The target is a DUF5666 domain-containing protein from Nitrospirota, and the sequence used here may be just one domain of it. The binding site is a patch of strands bearing leucine, isoleucine, methionine and tyrosine side chains, bordered by loops rich in charged residues.

Target sequence: MPYFILCVSLILYGLSLNPSALADEILPIAKIMEHPADYQAKVVIVEGRASEVMELPPRFRVHRCAGGPVYDAQLFMLQDQSGSIQVGVAGACKPNAMRPVVENERVRIRGVAVADEKDPRGIPIIYADAIDRVTP

The starting design is a helical minibinder of 93 residues: SKLEELFEMLRKALSLLAHIDVNDPEQLEAGREELIEKMRAIRDVYYEVLDNLPDEDVKLFQIAHISVYQIFHEAKKVFGEEFAESLKKLMGF

The two are predicted to dock like this:
Amino acid sequence: MPYFILCVSLILYGLSLNPSALADEILPIAKIMEHPADYQAKVVIVEGRASEVMELPPRFRVHRCAGGPVYDAQLFMLQDQSGSIQVGVAGACKPNAMRPVVENERVRIRGVAVADEKDPRGIPIIYADAIDRVTP
Amino acid sequence: SKLEELFEMLRKALSLLAHIDVNDPEQLEAGREELIEKMRAIRDVYYEVLDNLPDEDVKLFQIAHISVYQIFHEAKKVFGEEFAESLKKLMGF
């Protein structure tokens, strides 16, 4: 019976220690907007509809890109049923290295939430690390 | 550092935009003039940082670049599209 106890313990520890099972849940946007200090510099996952998509045009003289432009950088609003938040996308050094978000697209954003710690009325933003499209 | 100075200037510009009472014409006019002054100062530091940007600061500079576009977005909400486009042109964007 010792391996049965060991197997049950490994199953329980696996469930308890499985980061995927405890991994990032989709956070209502209102939680960030109402309590920005609680999410300051934290990785969050949000999901919603993109709107007001701004394309940041390529710029030359960016040293990160060997003096070339940054492509596909964006700023947009993400709206779920609870609220709206800005999302920033840094872009890439090669064109088409990433697929830009388009107006009205549903996306899941993993990123870092940032707010103005010196102004409680400051406007929070998420800097996106990963963008997944959500199919209905 | 100049990059830290740039972030503080960007933060203050966004804070200004967050505190303007759009129903108060005097605040709107004063806020508009103040934002233009702040954006001129931001422009000067922005390009100084860009011209002397070490590799380790590139990721942070991209965040500053996004923050400039946040100012355009908020300025559009407070003062309208035409004014936001004028700020974009002032930045040389």

Every structure and binding outcome here is computed by a predictive model, not measured. Each mutant changes the binder and is compared with the parent sequence, meaning the best design so far.

We begin with Y47F in helix 2, where the tyrosine hydrogen bonds to the target's Arg59. In silico, affinity is on par with the parent sequence, which stays in place. Phenylalanine lacks the hydroxyl and makes no steady contact, and the binder's Ala18 also loses its backbone hydrogen bond to the target's Arg121. Neither bond seems essential.

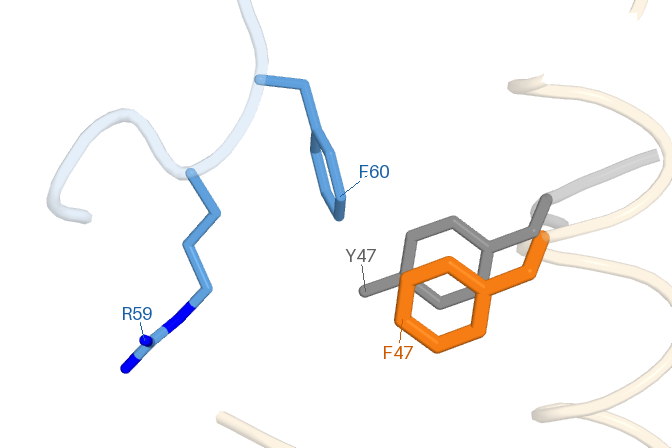
Y47F beside the target's Arg59 and Phe60, with the old side chain in gray, the new one in orange and target residues in blue. The close-ups each come from a single predicted structure, whose polar contacts are dashed; some don't hold up in repeat predictions, and the text doesn't count them.

Q70R changes a helix 3 glutamine that rests on the target's Leu75 and Ile125 and hydrogen bonds to its Gln86. My read of the prediction is a large gain in affinity, and this becomes the parent sequence. Arginine keeps those contacts and adds a hydrogen bond to the backbone of the target's Ile123. Its long stem can probably cover the hydrophobic surface while its tip reaches a partner that glutamine misses.

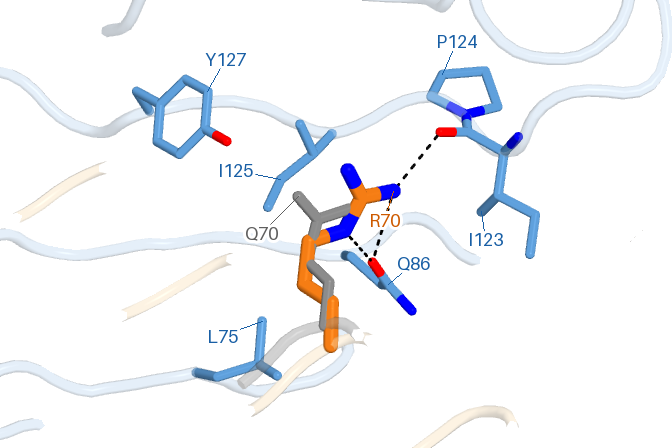
Q70R among the target's Leu75, Gln86, Ile123 and Ile125.

H19E replaces a helix 1 histidine that both packs against and hydrogen bonds to the target's Asp119 and Arg121. According to the prediction, this mutant binds far worse than the parent sequence. Glutamate still touches Arg121, but both hydrogen bonds vanish and the binder shifts. Placing a negative charge beside Asp119 likely adds repulsion.

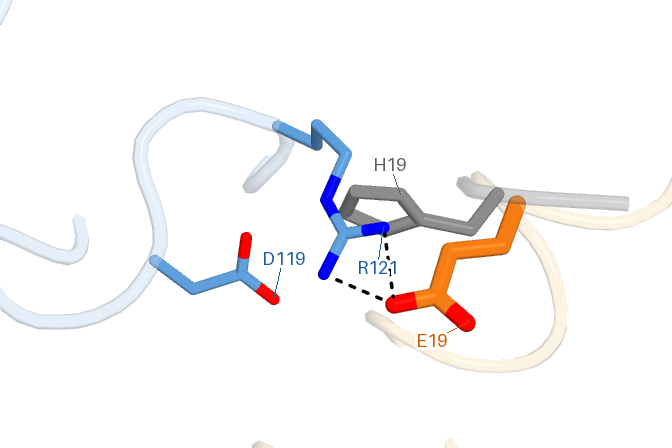
H19E with the target's Asp119 and Arg121.

In helix 3, H73Y swaps a histidine that hydrogen bonds to the target's Glu52 and lies against its Met54 and Met77. The modelled binder holds on about as tightly as before, so the change is not kept. Tyrosine preserves these interactions and leans on Glu52 as well. Either polar ring appears to do the job.

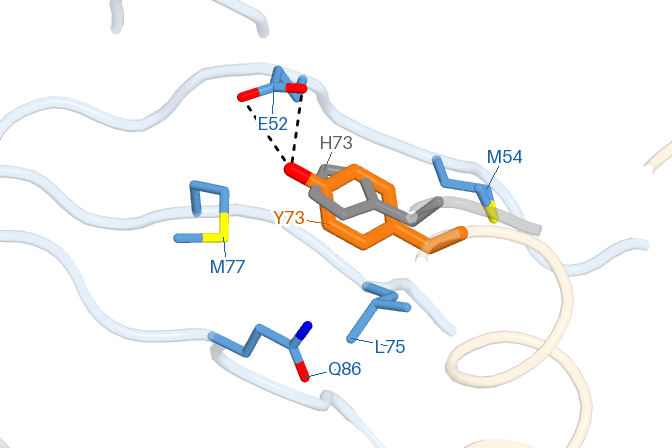
H73Y near the target's Glu52, Met54 and Met77.

The next mutant combines R11L, P54L and Q62T. Arg11, in helix 1, forms a salt bridge with the target's Asp116 and touches its Lys118. Pro54, in a loop, has no steady contact. Gln62, in helix 3, meets the target's Phe60 and Ala90 and hydrogen bonds to its Gly91 backbone. The predicted effect on affinity is strongly detrimental. Leu11 touches only the target's Phe4, Thr62 keeps only Ala90, and Leu54 makes no steady contact. The binder's Glu8 also loses its salt bridge to Lys118. The missing polar bonds may be responsible, but no single change can be blamed.

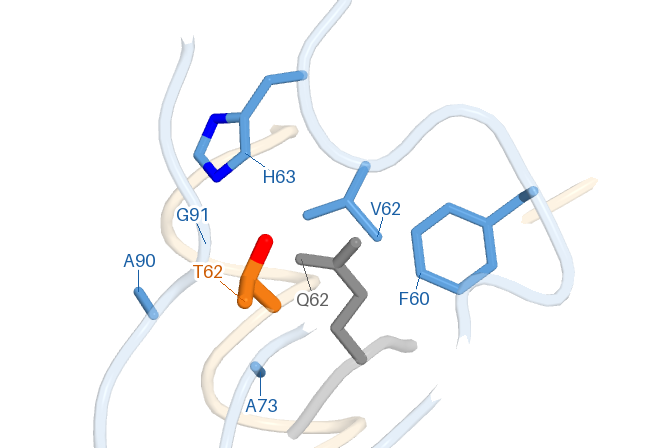
Q62T with the target's Phe60, Ala90 and Gly91.

I63N alters a helix 3 isoleucine that sits against the target's Tyr127. Computed affinity falls far below that of the parent sequence. Asparagine still touches the ring, and the binder's Ser67 even gains a hydrogen bond to it, so the contacts alone don't explain the drop. A hydrophobic side chain may simply be a better neighbor for that ring.

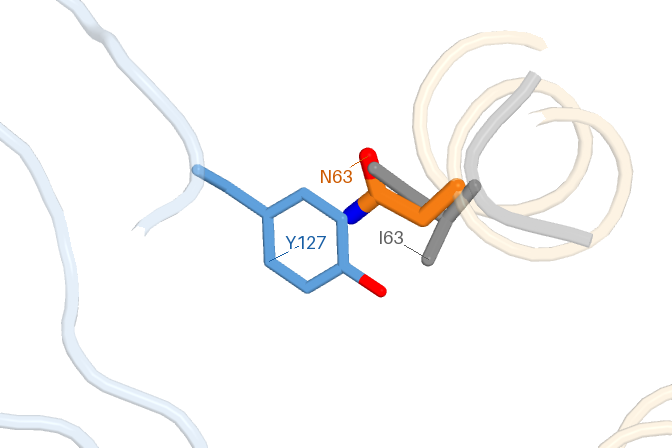
I63N beside the target's Tyr127.

E74Q removes the charge from a helix 3 glutamate that hydrogen bonds to the target's Gln86 and touches its Ile123. I read the prediction as no real difference in affinity, and the parent sequence stands. Glutamine keeps the Ile123 contact but drops the hydrogen bond, while the binder's Arg70 settles against Gln86. The negative charge looks dispensable.

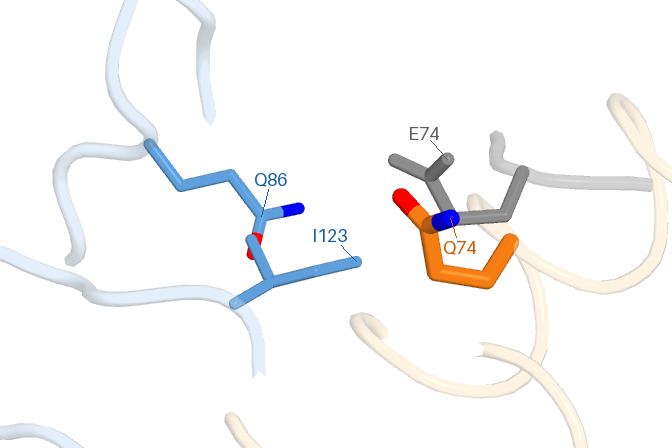
E74Q with the target's Gln86 and Ile123.

R11K, Q62E and R70Q together alter the salt bridge to the target's Asp116, the contacts around its Ala90, and the arginine reaching its Ile123. This mutant is predicted to bind far worse. Lys11 has no steady partner despite its positive charge, and Glu62 trades the Ala90 and Gly91 contacts for a salt bridge with the target's Arg64. Gln70 gives up the backbone hydrogen bond. Undoing Q70R probably accounts for part of the loss.

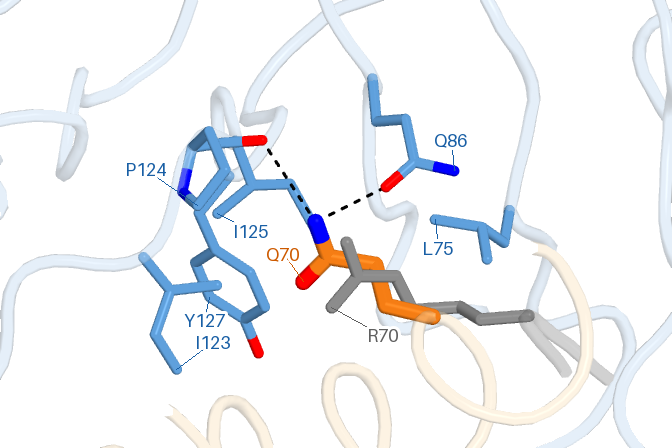
R70Q among the target's Leu75, Gln86, Ile123 and Ile125.

R11E, P54S and I66V change the partner of the target's Asp116, the loop proline, and a helix 3 isoleucine nestled against the target's Leu56, Gly88 and Tyr127. The expected grip is far looser, and the model cannot place the binder with confidence. Glutamate could repel Asp116 and valine could leave a gap, but both ideas are conjecture.

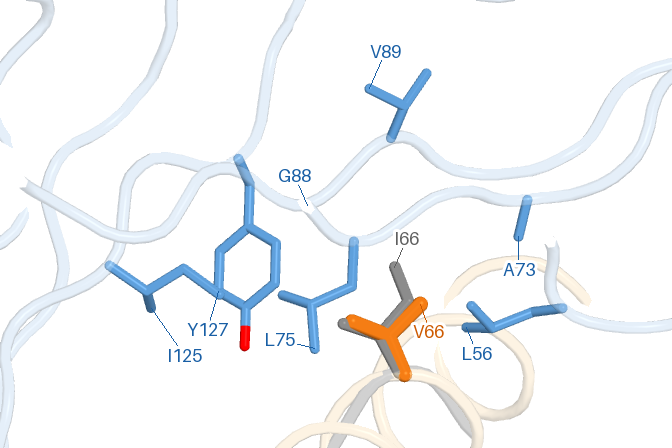
I66V, overlaid on the earlier design's pose, near the target's Leu56, Gly88 and Tyr127.

S15E, H19D and I63M come next. Ser15 and His19 both hydrogen bond to the target's Asp119, and Ile63 touches its Tyr127. The computed effect on affinity is severely detrimental, with no reliable bound structure. Two new acids near Asp119 would fit the repulsion suggested by H19E, though the methionine's role is unknown.

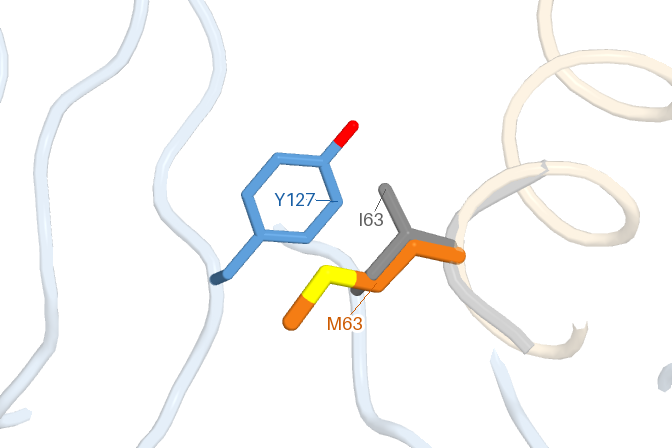
I63M, overlaid on the earlier design's pose, beside the target's Tyr127.

P54I, I66H and R70Y replace the loop proline and two residues lying on the target's strands, Ile66 by its Gly88 and Arg70 by its Leu75. In silico, affinity declines steeply, and the binder's placement is uncertain. Rigid rings may fit poorly where the aliphatic chains lay.

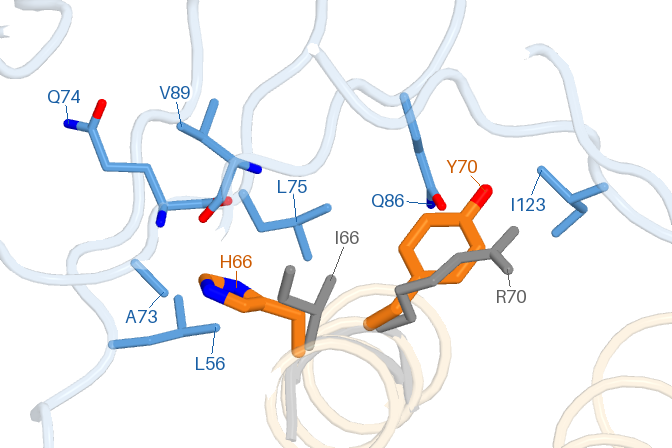
I66H and R70Y, overlaid on the earlier design's pose, near the target's Leu56, Leu75, Gln86 and Ile123.

In R70S, E74K and F93Q, the first two positions share the target's Gln86 and Ile123, while the terminal Phe93 rests on its Arg59. The prediction points to a large loss in affinity. Ser70 and Lys74 hydrogen bond to Gln86, and Gln93 to Arg59, but all three positions lose their packing. Hydrogen bonds alone seem a poor substitute.

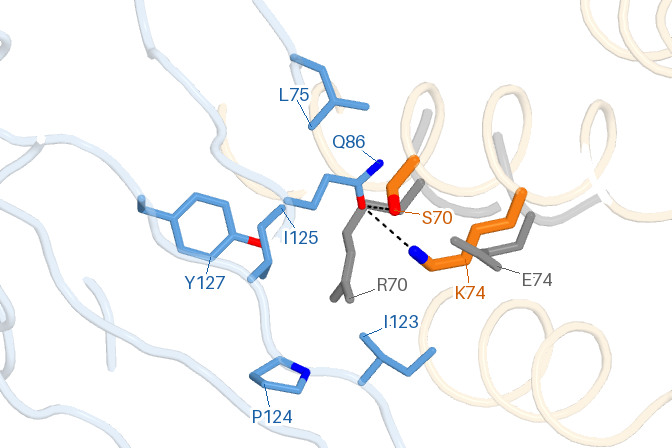
R70S and E74K with the target's Leu75, Gln86, Ile123 and Ile125.

R11E, Q62D and R70Q revisit the residues facing the target's Asp116, Ala90 and Ile123. The model has this mutant binding far worse and finds no convincing arrangement for it. An acid facing Asp116 and the loss of Arg70's reach are both plausible causes.

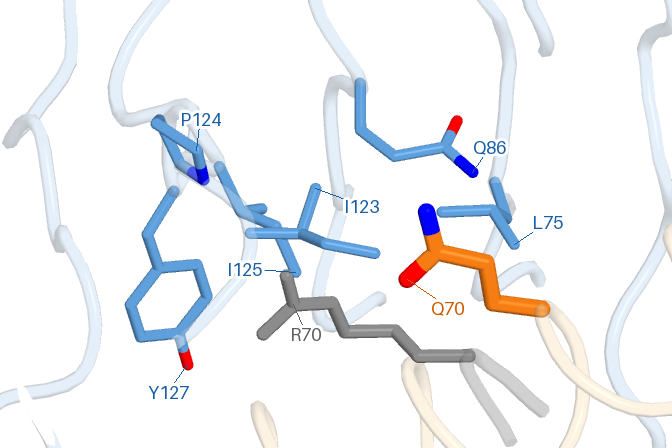
R70Q near the target's Leu75, Gln86, Ile123 and Ile125.

R70V changes only the arginine that lies across the target's Leu75 and Ile125 and bonds to its Gln86 and Ile123. The binder is predicted to hold on far more loosely. Valine retains the hydrophobic contacts but can make neither hydrogen bond, and a new bond from the binder's Ser67 to the target's Tyr127 does not compensate. Position 70 apparently needs both packing and a polar tip.

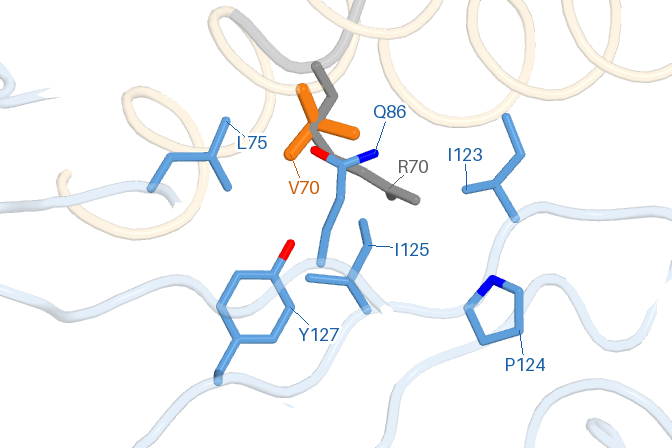
R70V among the target's Leu75, Gln86, Ile123 and Ile125.

Now take L50A, S67N and E74Q. Leu50, in helix 2, touches the target's Phe60. In helix 3, Ser67 only grazes the target's Tyr127, and Glu74 meets its Gln86 and Ile123. The predicted effect on affinity is beneficial, and all three changes enter the parent sequence. Ala50 contacts the target's Val62, Asn67 hydrogen bonds to Tyr127, and Gln74 stays on Ile123. Since E74Q alone was neutral, the gain probably involves one or both of the others.

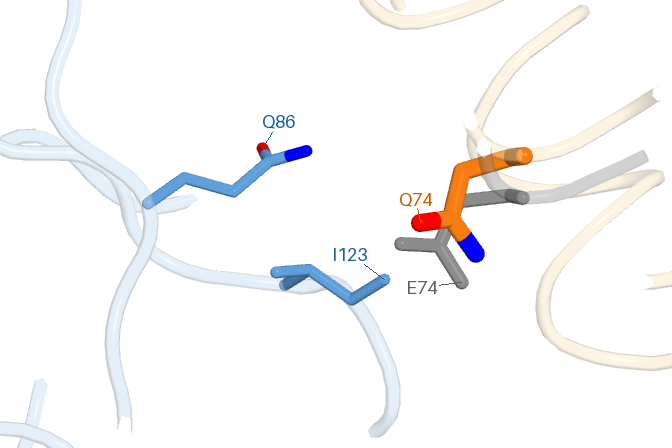
E74Q beside the target's Gln86 and Ile123.

A18T, A41G and H73Y span all three helices. Ala18 bonds through its backbone to the target's Arg121, Ala41 has no steady contact, and His73 touches both target methionines and bonds to Glu52 and Gln86. Computed affinity matches the parent sequence, which is retained. Thr18 hydrogen bonds to the target's Asp119 and packs against its Arg121 and Ile123, but the binder's His19 loses some of its hold on that loop. Tyr73 keeps Glu52 and the methionines but lets go of Gln86. The gains and losses may cancel.

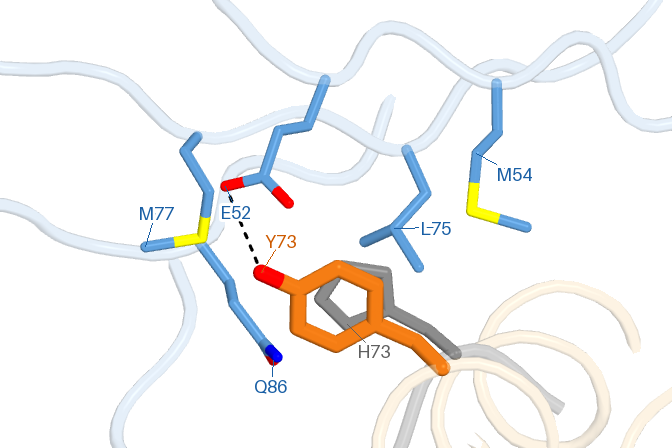
H73Y with the target's Glu52, Met54, Met77 and Gln86.

The best design overall carries L50A, S67N, Q70R and E74Q. It has a confidently modelled interface and is predicted to bind far better than the starting design.

Final sequence: SKLEELFEMLRKALSLLAHIDVNDPEQLEAGREELIEKMRAIRDVYYEVADNLPDEDVKLFQIAHINVYRIFHQAKKVFGEEFAESLKKLMGF

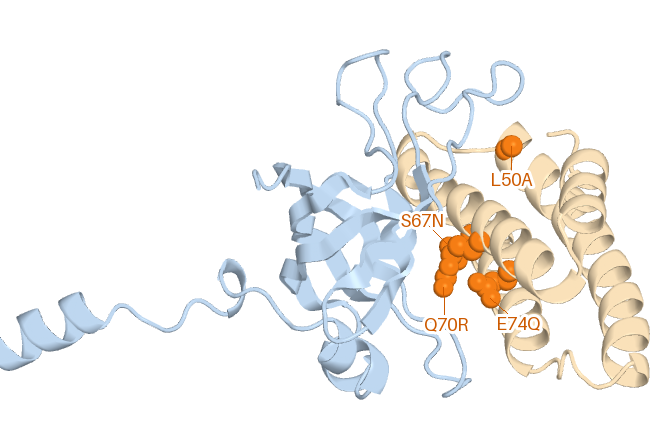
The final complex, with the target in pale blue, the binder in pale orange and side chains that differ from the start as orange spheres.

For this target, the predictions favor a helix laid across the strands, with arginine at binder position 70 covering the target's Leu75 and Ile125 while bonding to its Gln86 and the Ile123 backbone. Isoleucine suits binder position 63, against the target's Tyr127. The best design also has Ile66, Asn67 and Ala50, though none was tested alone. Binder position 73 accepts histidine or tyrosine, 74 glutamate or glutamine, and 47 tyrosine or phenylalanine.

On helix 1, the predictions favor keeping His19 and, less certainly, Arg11 and Ser15, which bond to the target's Asp116 and Asp119. Avoid acidic side chains facing those aspartates, asparagine at binder position 63, and shorter side chains at position 70.